Client: My target is a bacterial HD domain-containing protein: MVATRQSHQHDKAGDFFSRVESLDLSQEKISLLNKAQQLCQTCNNSERQNTAIEMVEILVELNLDADSLATAYLTPYYLNDLVSIDAVEEHLGNHVAVLLTGVSQMA

My starting minibinder is: DENEEDEKIFQIYGKIAFIIKLLEGVIDFRRIRRKLKKKGEEKEEKKIKKIAIKFIAKMLDPFSSLFDPSFAEKLRKKLMKKLFQ

A model of the two together, with the target as the first chain:
Amino acid sequence: MVATRQSHQHDKAGDFFSRVESLDLSQEKISLLNKAQQLCQTCNNSERQNTAIEMVEILVELNLDADSLATAYLTPYYLNDLVSIDAVEEHLGNHVAVLLTGVSQMA
Amino acid sequence: DENEEDEKIFQIYGKIAFIIKLLEGVIDFRRIRRKLKKKGEEKEEKKIKKIAIKFIAKMLDPFSSLFDPSFAEKLRKKLMKKLFQ
């Protein structure tokens, strides 16, 4: 089994992967969510990542597409100025960037 | 013509961004509610609950009339559940 010492930092990344896998998602959705997670890896904390995953879990239950799921994951990071829209567009595509901008512009 | 596809995509994106923002707001209301409950500020916690419930109802009213009513009800139930977790 996994050693507890080695799981400190990687438990949070492992929690992401195990929670995403439990959602039984298409490879397109998994691929895009992995990219979103990687983009946020250096600025992560457990509370923010949990919020991001909670948002994704709800949107999965609503059958939203891959771009929507990735946008939801990025929202708590973007609204806290932890990821730039240029990085989002470069790594996740224009549709995610447009969606995320739209989310941020709402009152 | 060609702009009809762009307009359709634009409306879909507006709907999705709206859903995400609404969900973000509900999670934020839950955070505030939990903080007030932990402090024992029962009167203020009840005020935040009422405000959050009105927020959900007010934001979903145009959503329900413009979108699928079944989807709007499913979303409302999930938002209410999330608010009180």

How does it sit?

Consultant: Every structure here, and every verdict on whether binding rises, falls or holds, is computed rather than measured. Binder helix 2 lies along a largely nonpolar target surface that includes M55, I58, L59 and V103. Helix 4 flanks it, facing the target's E54, E61 and L62, while helix 1 reaches target H95 and V98. This design begins as the current lead.

Client: Binder L23 touches target M55 and I58, I27 touches M55, and R30 forms a salt bridge with E54. Rate L23M, I27L and R30G together: helps, hurts or neutral?

Consultant: It hurts badly, in the prediction. M23 adds target L59 and L27 adds T51, but glycine cannot reach E54. The lost bridge is a suspect, though the substitutions aren't separated.

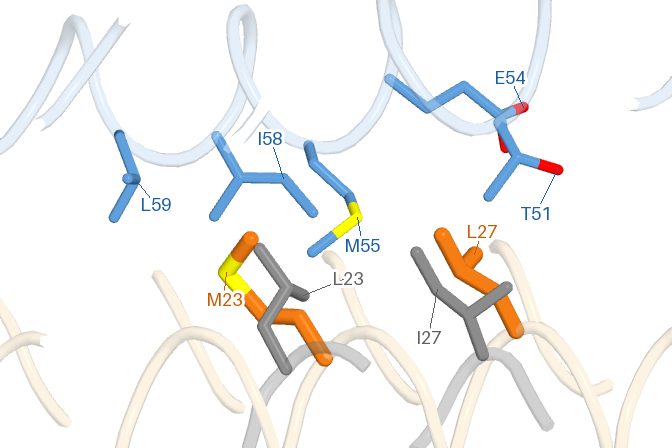
L23M and I27L near target T51, M55, I58 and L59, with old side chains gray, new ones orange and target residues blue. These views use one predicted model apiece and draw its polar contacts as dashes; only those that persist from model to model count as bonds in the text.

Client: Binder G14, in a loop, only grazes target M106. Is G14I expected to increase affinity?

Consultant: No real change is expected. Isoleucine also just brushes M106, so its bulk apparently finds little use.

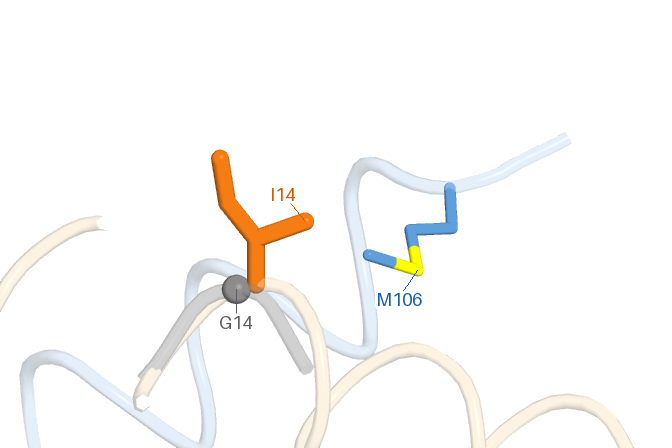
G14I beside target M106.

Client: Does R30D alone, at the binder's bridge to target E54, push affinity up or down?

Consultant: Sharply down, computationally, with no reliable placement of the binder. Aspartate probably turns attraction to E54 into repulsion.

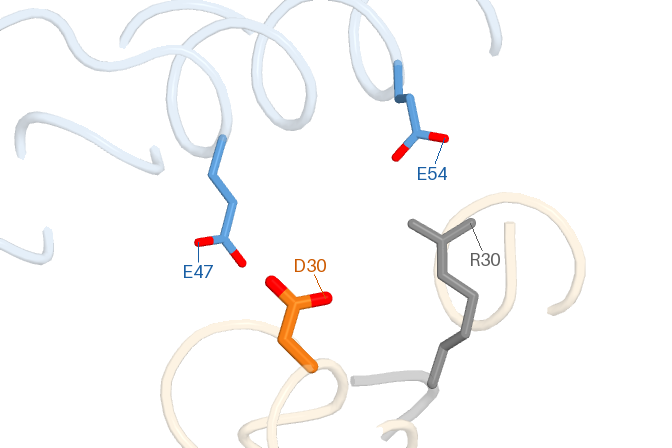
R30D overlaid on the lead's pose, near target E47 and E54.

Client: Binder I20 nestles among target L59, T71, A72, T75 and V103, R30 pairs with E54, and F71 touches L62. Would I20L, R30L and F71L bind better or worse?

Consultant: Much worse, as modelled. L71 keeps target L62, but L20 trades L59 and T75 for M55, and L30 has no steady partner. Both altered fit and lost charge could contribute.

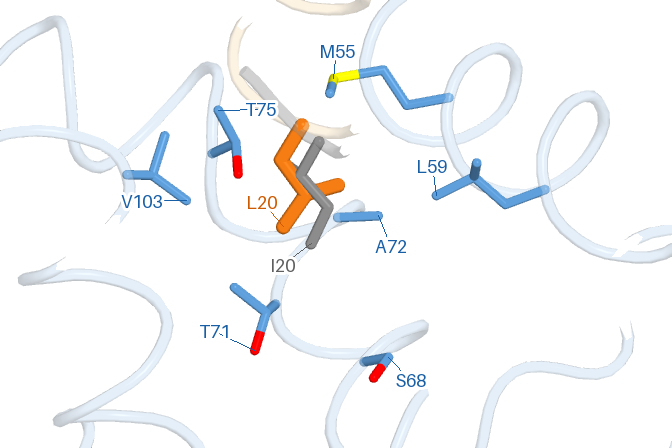
I20L among target M55, L59, T71, A72, T75 and V103.

Client: Binder K21 touches target V103 and M106, L23 touches M55 and I58, and E24 touches M55, T75 and L79. Do K21Q, L23E and E24W make it stick better?

Consultant: No, predicted binding is far worse, and no dependable pose emerges. Glutamate may be poorly suited to that nonpolar patch, or tryptophan too large.

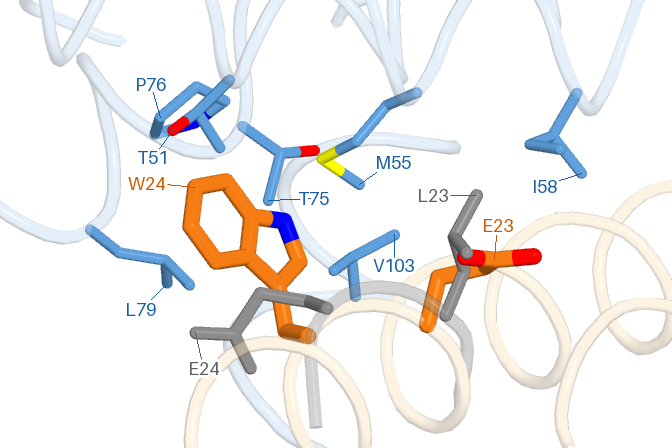
E24W and L23E overlaid on the lead's pose, near target M55, I58, T75 and L79.

Client: Binder A17 sits against target G102 and V103, while L23 and E24 share M55. How do you rate A17I, L23F and E24D?

Consultant: They are predicted to hurt greatly, leaving the pose uncertain. Enlarging two nonpolar side chains could crowd the interface.

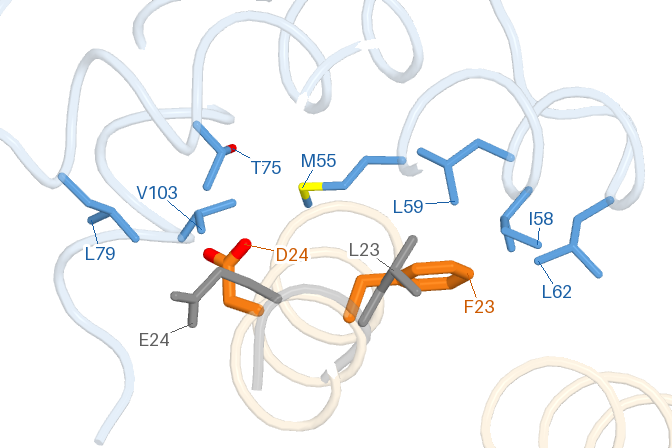
L23F and E24D overlaid on the lead's pose, near target M55, I58 and T75.

Client: Binder E24 lies against target M55, T75 and L79. Should E24Y increase affinity?

Consultant: Yes, an increase is expected, and this mutant becomes the current lead. Tyrosine keeps those partners and adds target T51 and P76, while binder K21 gains a hydrogen bond to M106's backbone. An aromatic ring plausibly suits this uncharged surface better than a carboxylate.

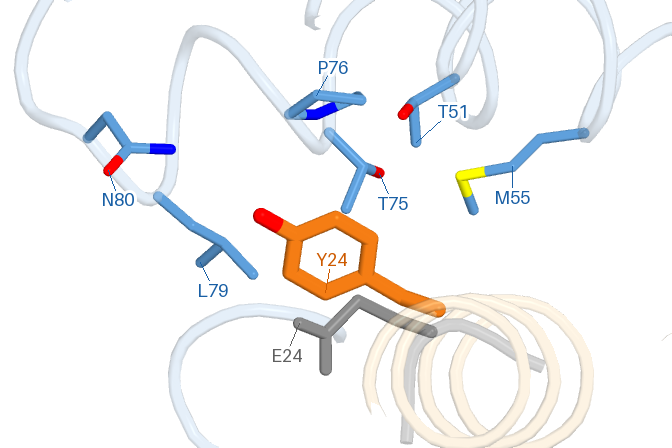
E24Y among target T51, M55, T75, P76 and L79.

Client: Binder Y13 hydrogen-bonds to target H95 and touches V98 and L99. I16 touches S68 and L99, and K82 bridges to E54 beside I58. Up or down with Y13R, I16L and K82R?

Consultant: Down, by prediction. R13 exchanges target H95 for hydrogen bonds to V98's backbone, T101 and Q105; L16 adds T71; R82 adds E61. Yet binder I20 loses L59 and Y24 loses T75, so the peripheral gains may cost central packing.

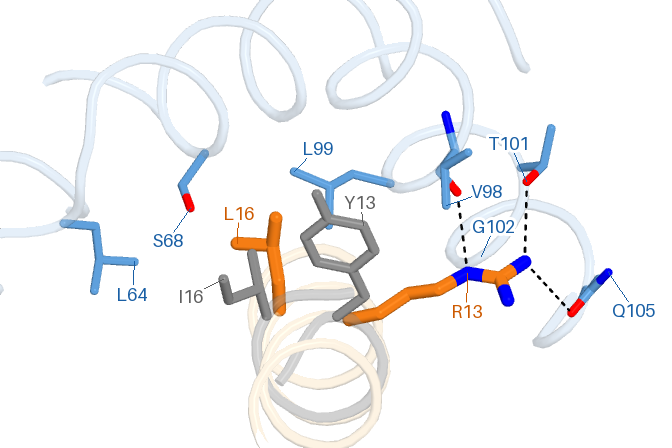
Y13R and I16L near target S68, V98, L99, T101 and Q105.

Client: Binder Y24 covers the target patch around T75, R30 bridges to E54, and K78 bridges to E61 and touches L62. Is a mutant with Y24F, R30K and K78R better or worse?

Consultant: Its computed binding is far worse. F24 keeps the ring's contacts and R78 keeps the bridge, but K30 scarcely reaches target E54. Positive charge alone may not suffice there, though the missing tyrosine hydroxyl could also matter.

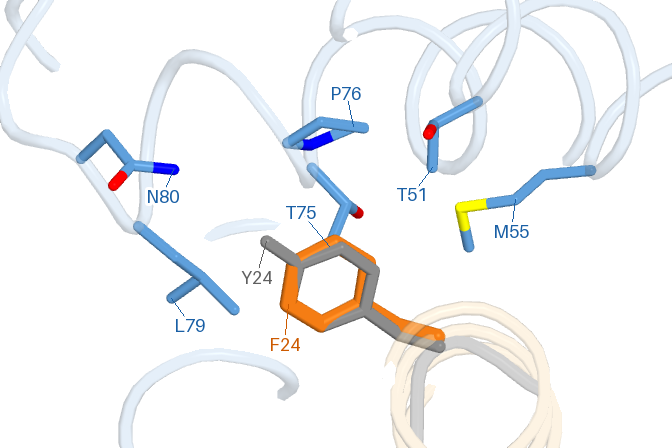
Y24F among target T51, M55, T75, P76 and L79.

Client: Binder F71 and K78 touch target L62, L75 grazes it, and K78 pairs with E61. Do F71A, L75N and K78R improve sticking?

Consultant: No, modelled binding drops steeply. The binder shifts, and none of these residues holds a steady contact. Stripping the nonpolar cover from target L62 probably loosens helix 4.

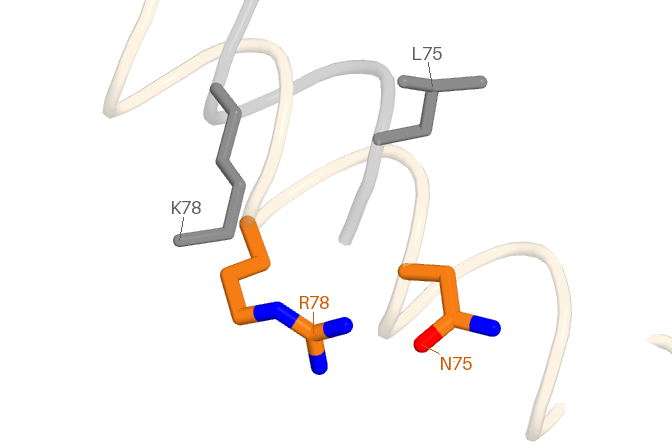
K78R and L75N, with the old binder overlaid on the new pose and no target residue near enough to draw.

Client: Binder L23 touches target M55 and I58, I27 touches T51, and K78 meets E61 and L62. Your rating for L23R, I27L and K78N?

Consultant: Very harmful, predictions say, with no trustworthy pose. Burying arginine against nonpolar residues is one likely cost.

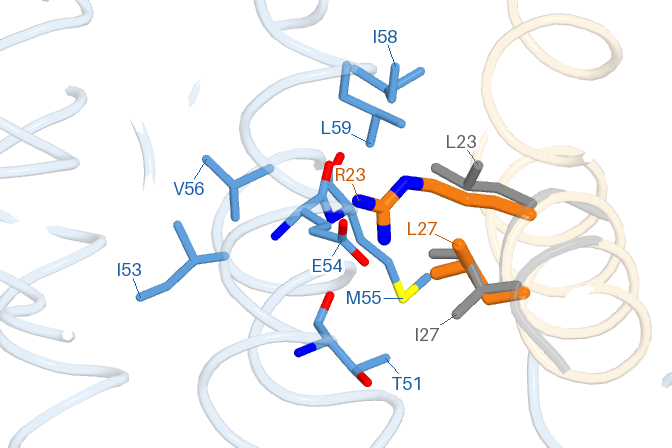
L23R and I27L overlaid on the lead's pose, near target T51, M55 and I58.

Client: Binder K74 hydrogen-bonds to target E61's backbone, K82 bridges to E54, and L23 rests on M55 and I58. Should L23D, K74V and K82F raise affinity?

Consultant: No, a large decrease is expected, and the placement is unresolved. Neither replacement for lysine can make those polar links, and aspartate would face a greasy surface.

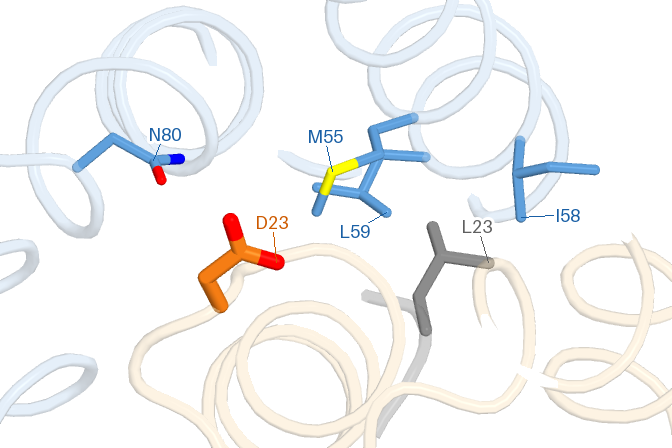
L23D overlaid on the lead's pose, near target M55, I58 and L59.

Client: Binder A17 meets target G102 and V103, K82 pairs with E54, and Q85 grazes E54. Which way do A17L, K82R and Q85E push affinity?

Consultant: Far down, in the model. L17 adds target L99 and M106, and R82 adds E61, but binder I20 loses L59 and E85 brings negative charge near E54. Crowding or repulsion could outweigh the gains.

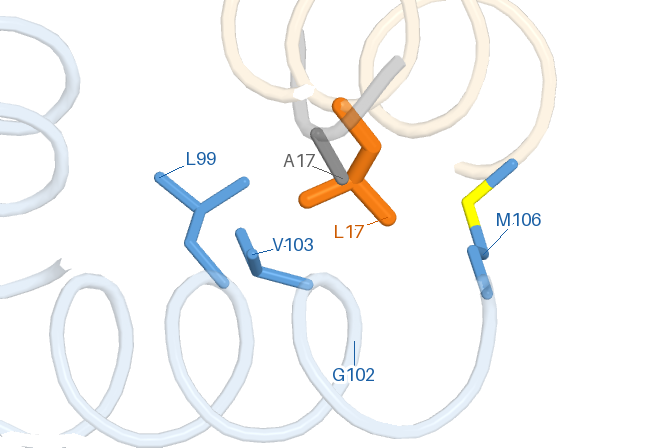
A17L against target L99, G102, V103 and M106.

Client: Binder I20 fills the target hollow around A72, F71 touches L62, and K74 bonds to E61's backbone. Better or worse with I20D, F71L and K74D?

Consultant: Much worse, as computed, and the pose moves. L71 retains target L62, but D20 meets only M55 and T75, and D74 approaches the like-charged E61. Both acids look mismatched.

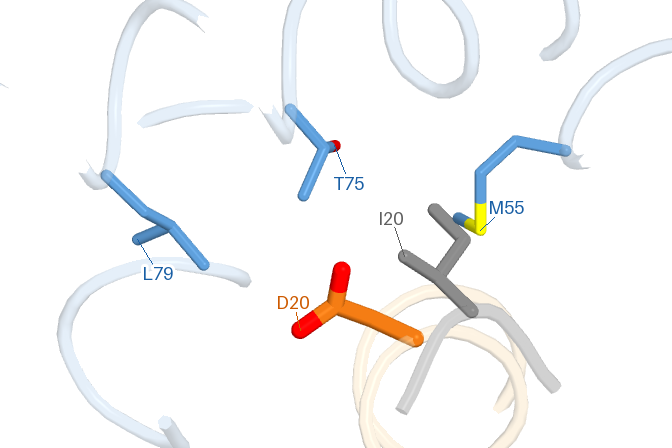
I20D near target M55, T75 and L79, with the old binder overlaid on the new pose.

Client: Binder I20 occupies that hollow, L23 touches target M55 and I58, and K78 meets E61 and L62. Do I20M, L23Y and K78Y make it stick better?

Consultant: No, predicted binding falls heavily. The binder shifts: both tyrosines hydrogen-bond to target E54, and M20 moves to M55, T75 and P76. The new bonds apparently cannot replace the original fit.

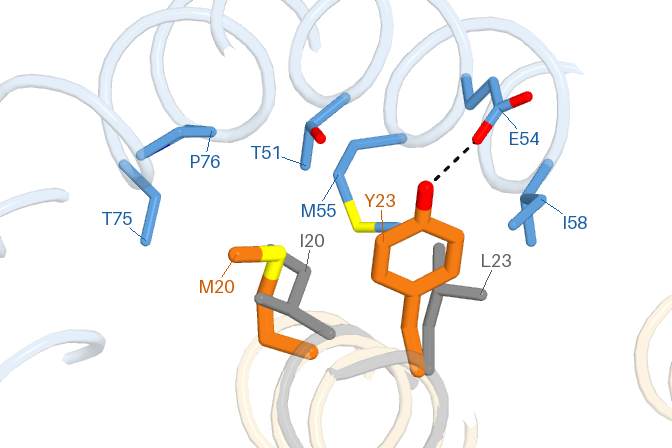
I20M and L23Y near target E54, M55, T75 and P76, with the old binder overlaid on the new pose.

Client: How would you rate L23F alone, where the binder's leucine touches target M55 and I58?

Consultant: It hurts, by prediction. The ring gains target L62, but binder F71 loses it, I20 loses T75 and I27 loses T51. The extra bulk seems to displace its neighbors.

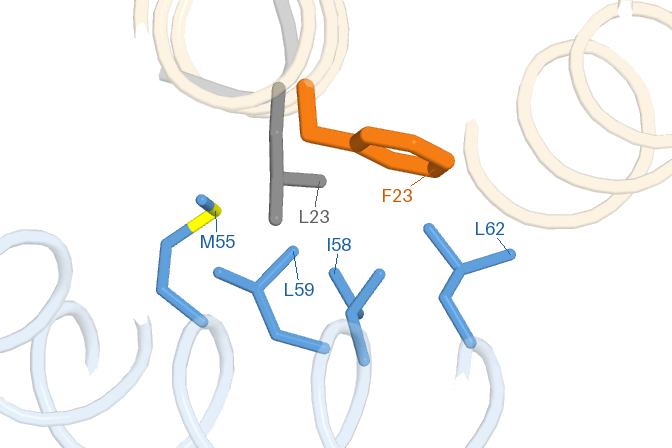
L23F near target M55, I58, L59 and L62.

Client: Binder A17 faces target G102 and V103, L23 faces M55 and I58, and K78 faces E61 and L62. Is an increase expected from A17N, L23F and K78R?

Consultant: No, a steep decrease is expected, without a credible pose. L23F is already unfavorable, and asparagine may be too large for position 17.

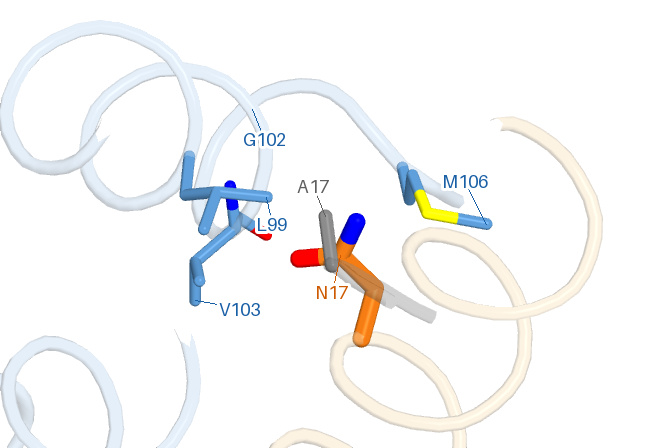
A17N near target L99, G102, V103 and M106.

Client: Binder I16 touches target S68 and L99, K21 bonds to the backbone of V103 and M106, and K78 meets E61 and L62. Up or down for I16N, K21Y and K78V?

Consultant: Up, computationally, making this the current lead, with Y24 retained. N16 hydrogen-bonds to target S68 and touches L64. Y21 keeps the M106 bond and adds packing against A107. V78 gives up the salt bridge and makes only light contact. The first two may compensate, but none is tested alone.

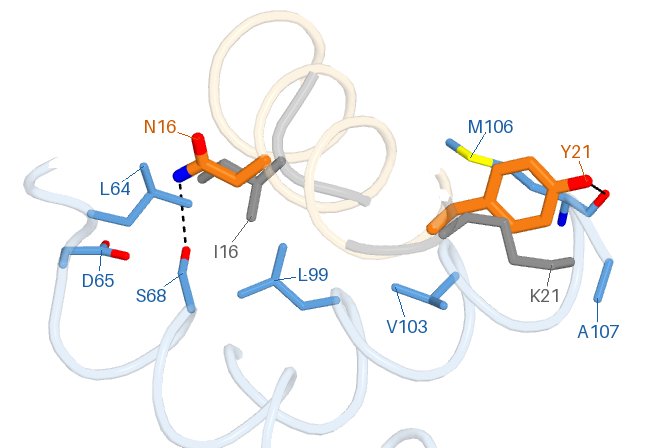
K21Y and I16N near target L64, S68, M106 and A107.

Client: In this lead, binder F18 touches target M106, L23 touches M55, I58 and L59, and K82 touches I58. Would F18V, L23A and K82R bind better or worse?

Consultant: Better, as predicted, so they carry forward. V18 keeps target M106, A23 keeps M55 and I58, and R82 bridges to E54, E57 and E61. Binder I27 gains T51, M55 and I58, perhaps because alanine lets the helix settle closer. K82R also appears in poorer mutants, so it cannot take the credit alone.

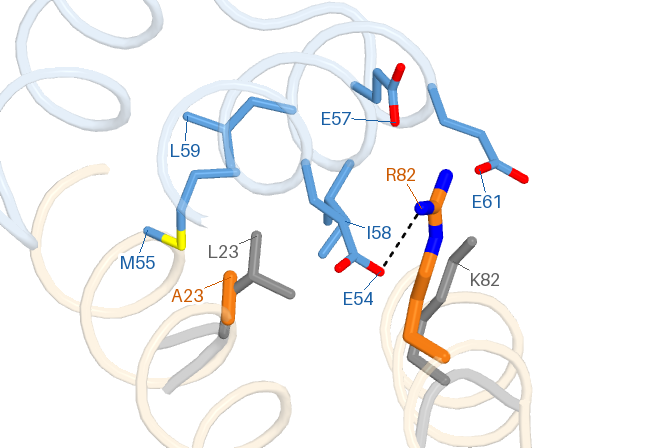
K82R and L23A near target E54, M55, E57, I58 and E61.

Client: Which design comes out best overall?

Consultant: That one, combining I16N, F18V, K21Y, L23A, E24Y, K78V and K82R. It has a confidently modelled interface and is predicted to bind far better than the start: DENEEDEKIFQIYGKNAVIIYLAYGVIDFRRIRRKLKKKGEEKEEKKIKKIAIKFIAKMLDPFSSLFDPSFAEKLRKVLMKRLFQ

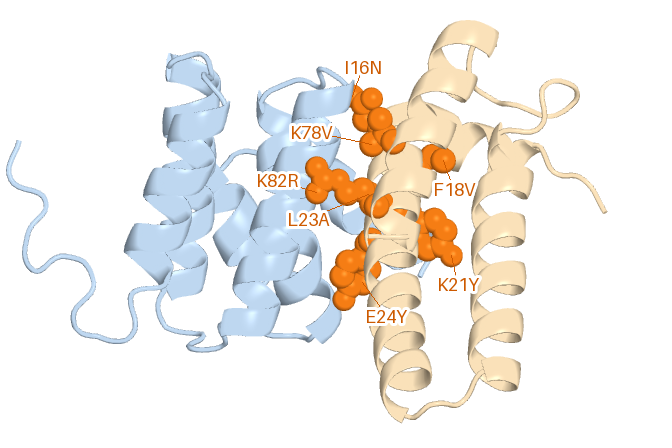
The final complex, with the target pale blue, the binder pale orange and changed side chains as orange spheres.

Client: So what does this target want from a binder?

Consultant: The predictions favor a snug nonpolar center on helix 2: isoleucine at binder position 20 against target L59, A72 and V103, small residues at 17 and 23, and I27 over M55. Tyrosine at 24, covering target T75, P76 and L79, is the only gain shown in isolation.

Around that center, they favor binder R30 and R82 facing the target's glutamates, K74 at E61's backbone, and nonpolar F71 and L75 over L62. Binder N16 near target S68 and Y21 near M106 also suit, though that evidence comes from a combined mutant.

They disfavor replacing R30, adding bulk at 17 or 23, burying charge at 20 or 23, and placing acids near target E54 or E61. Extra contacts tend not to pay when the central packing slips.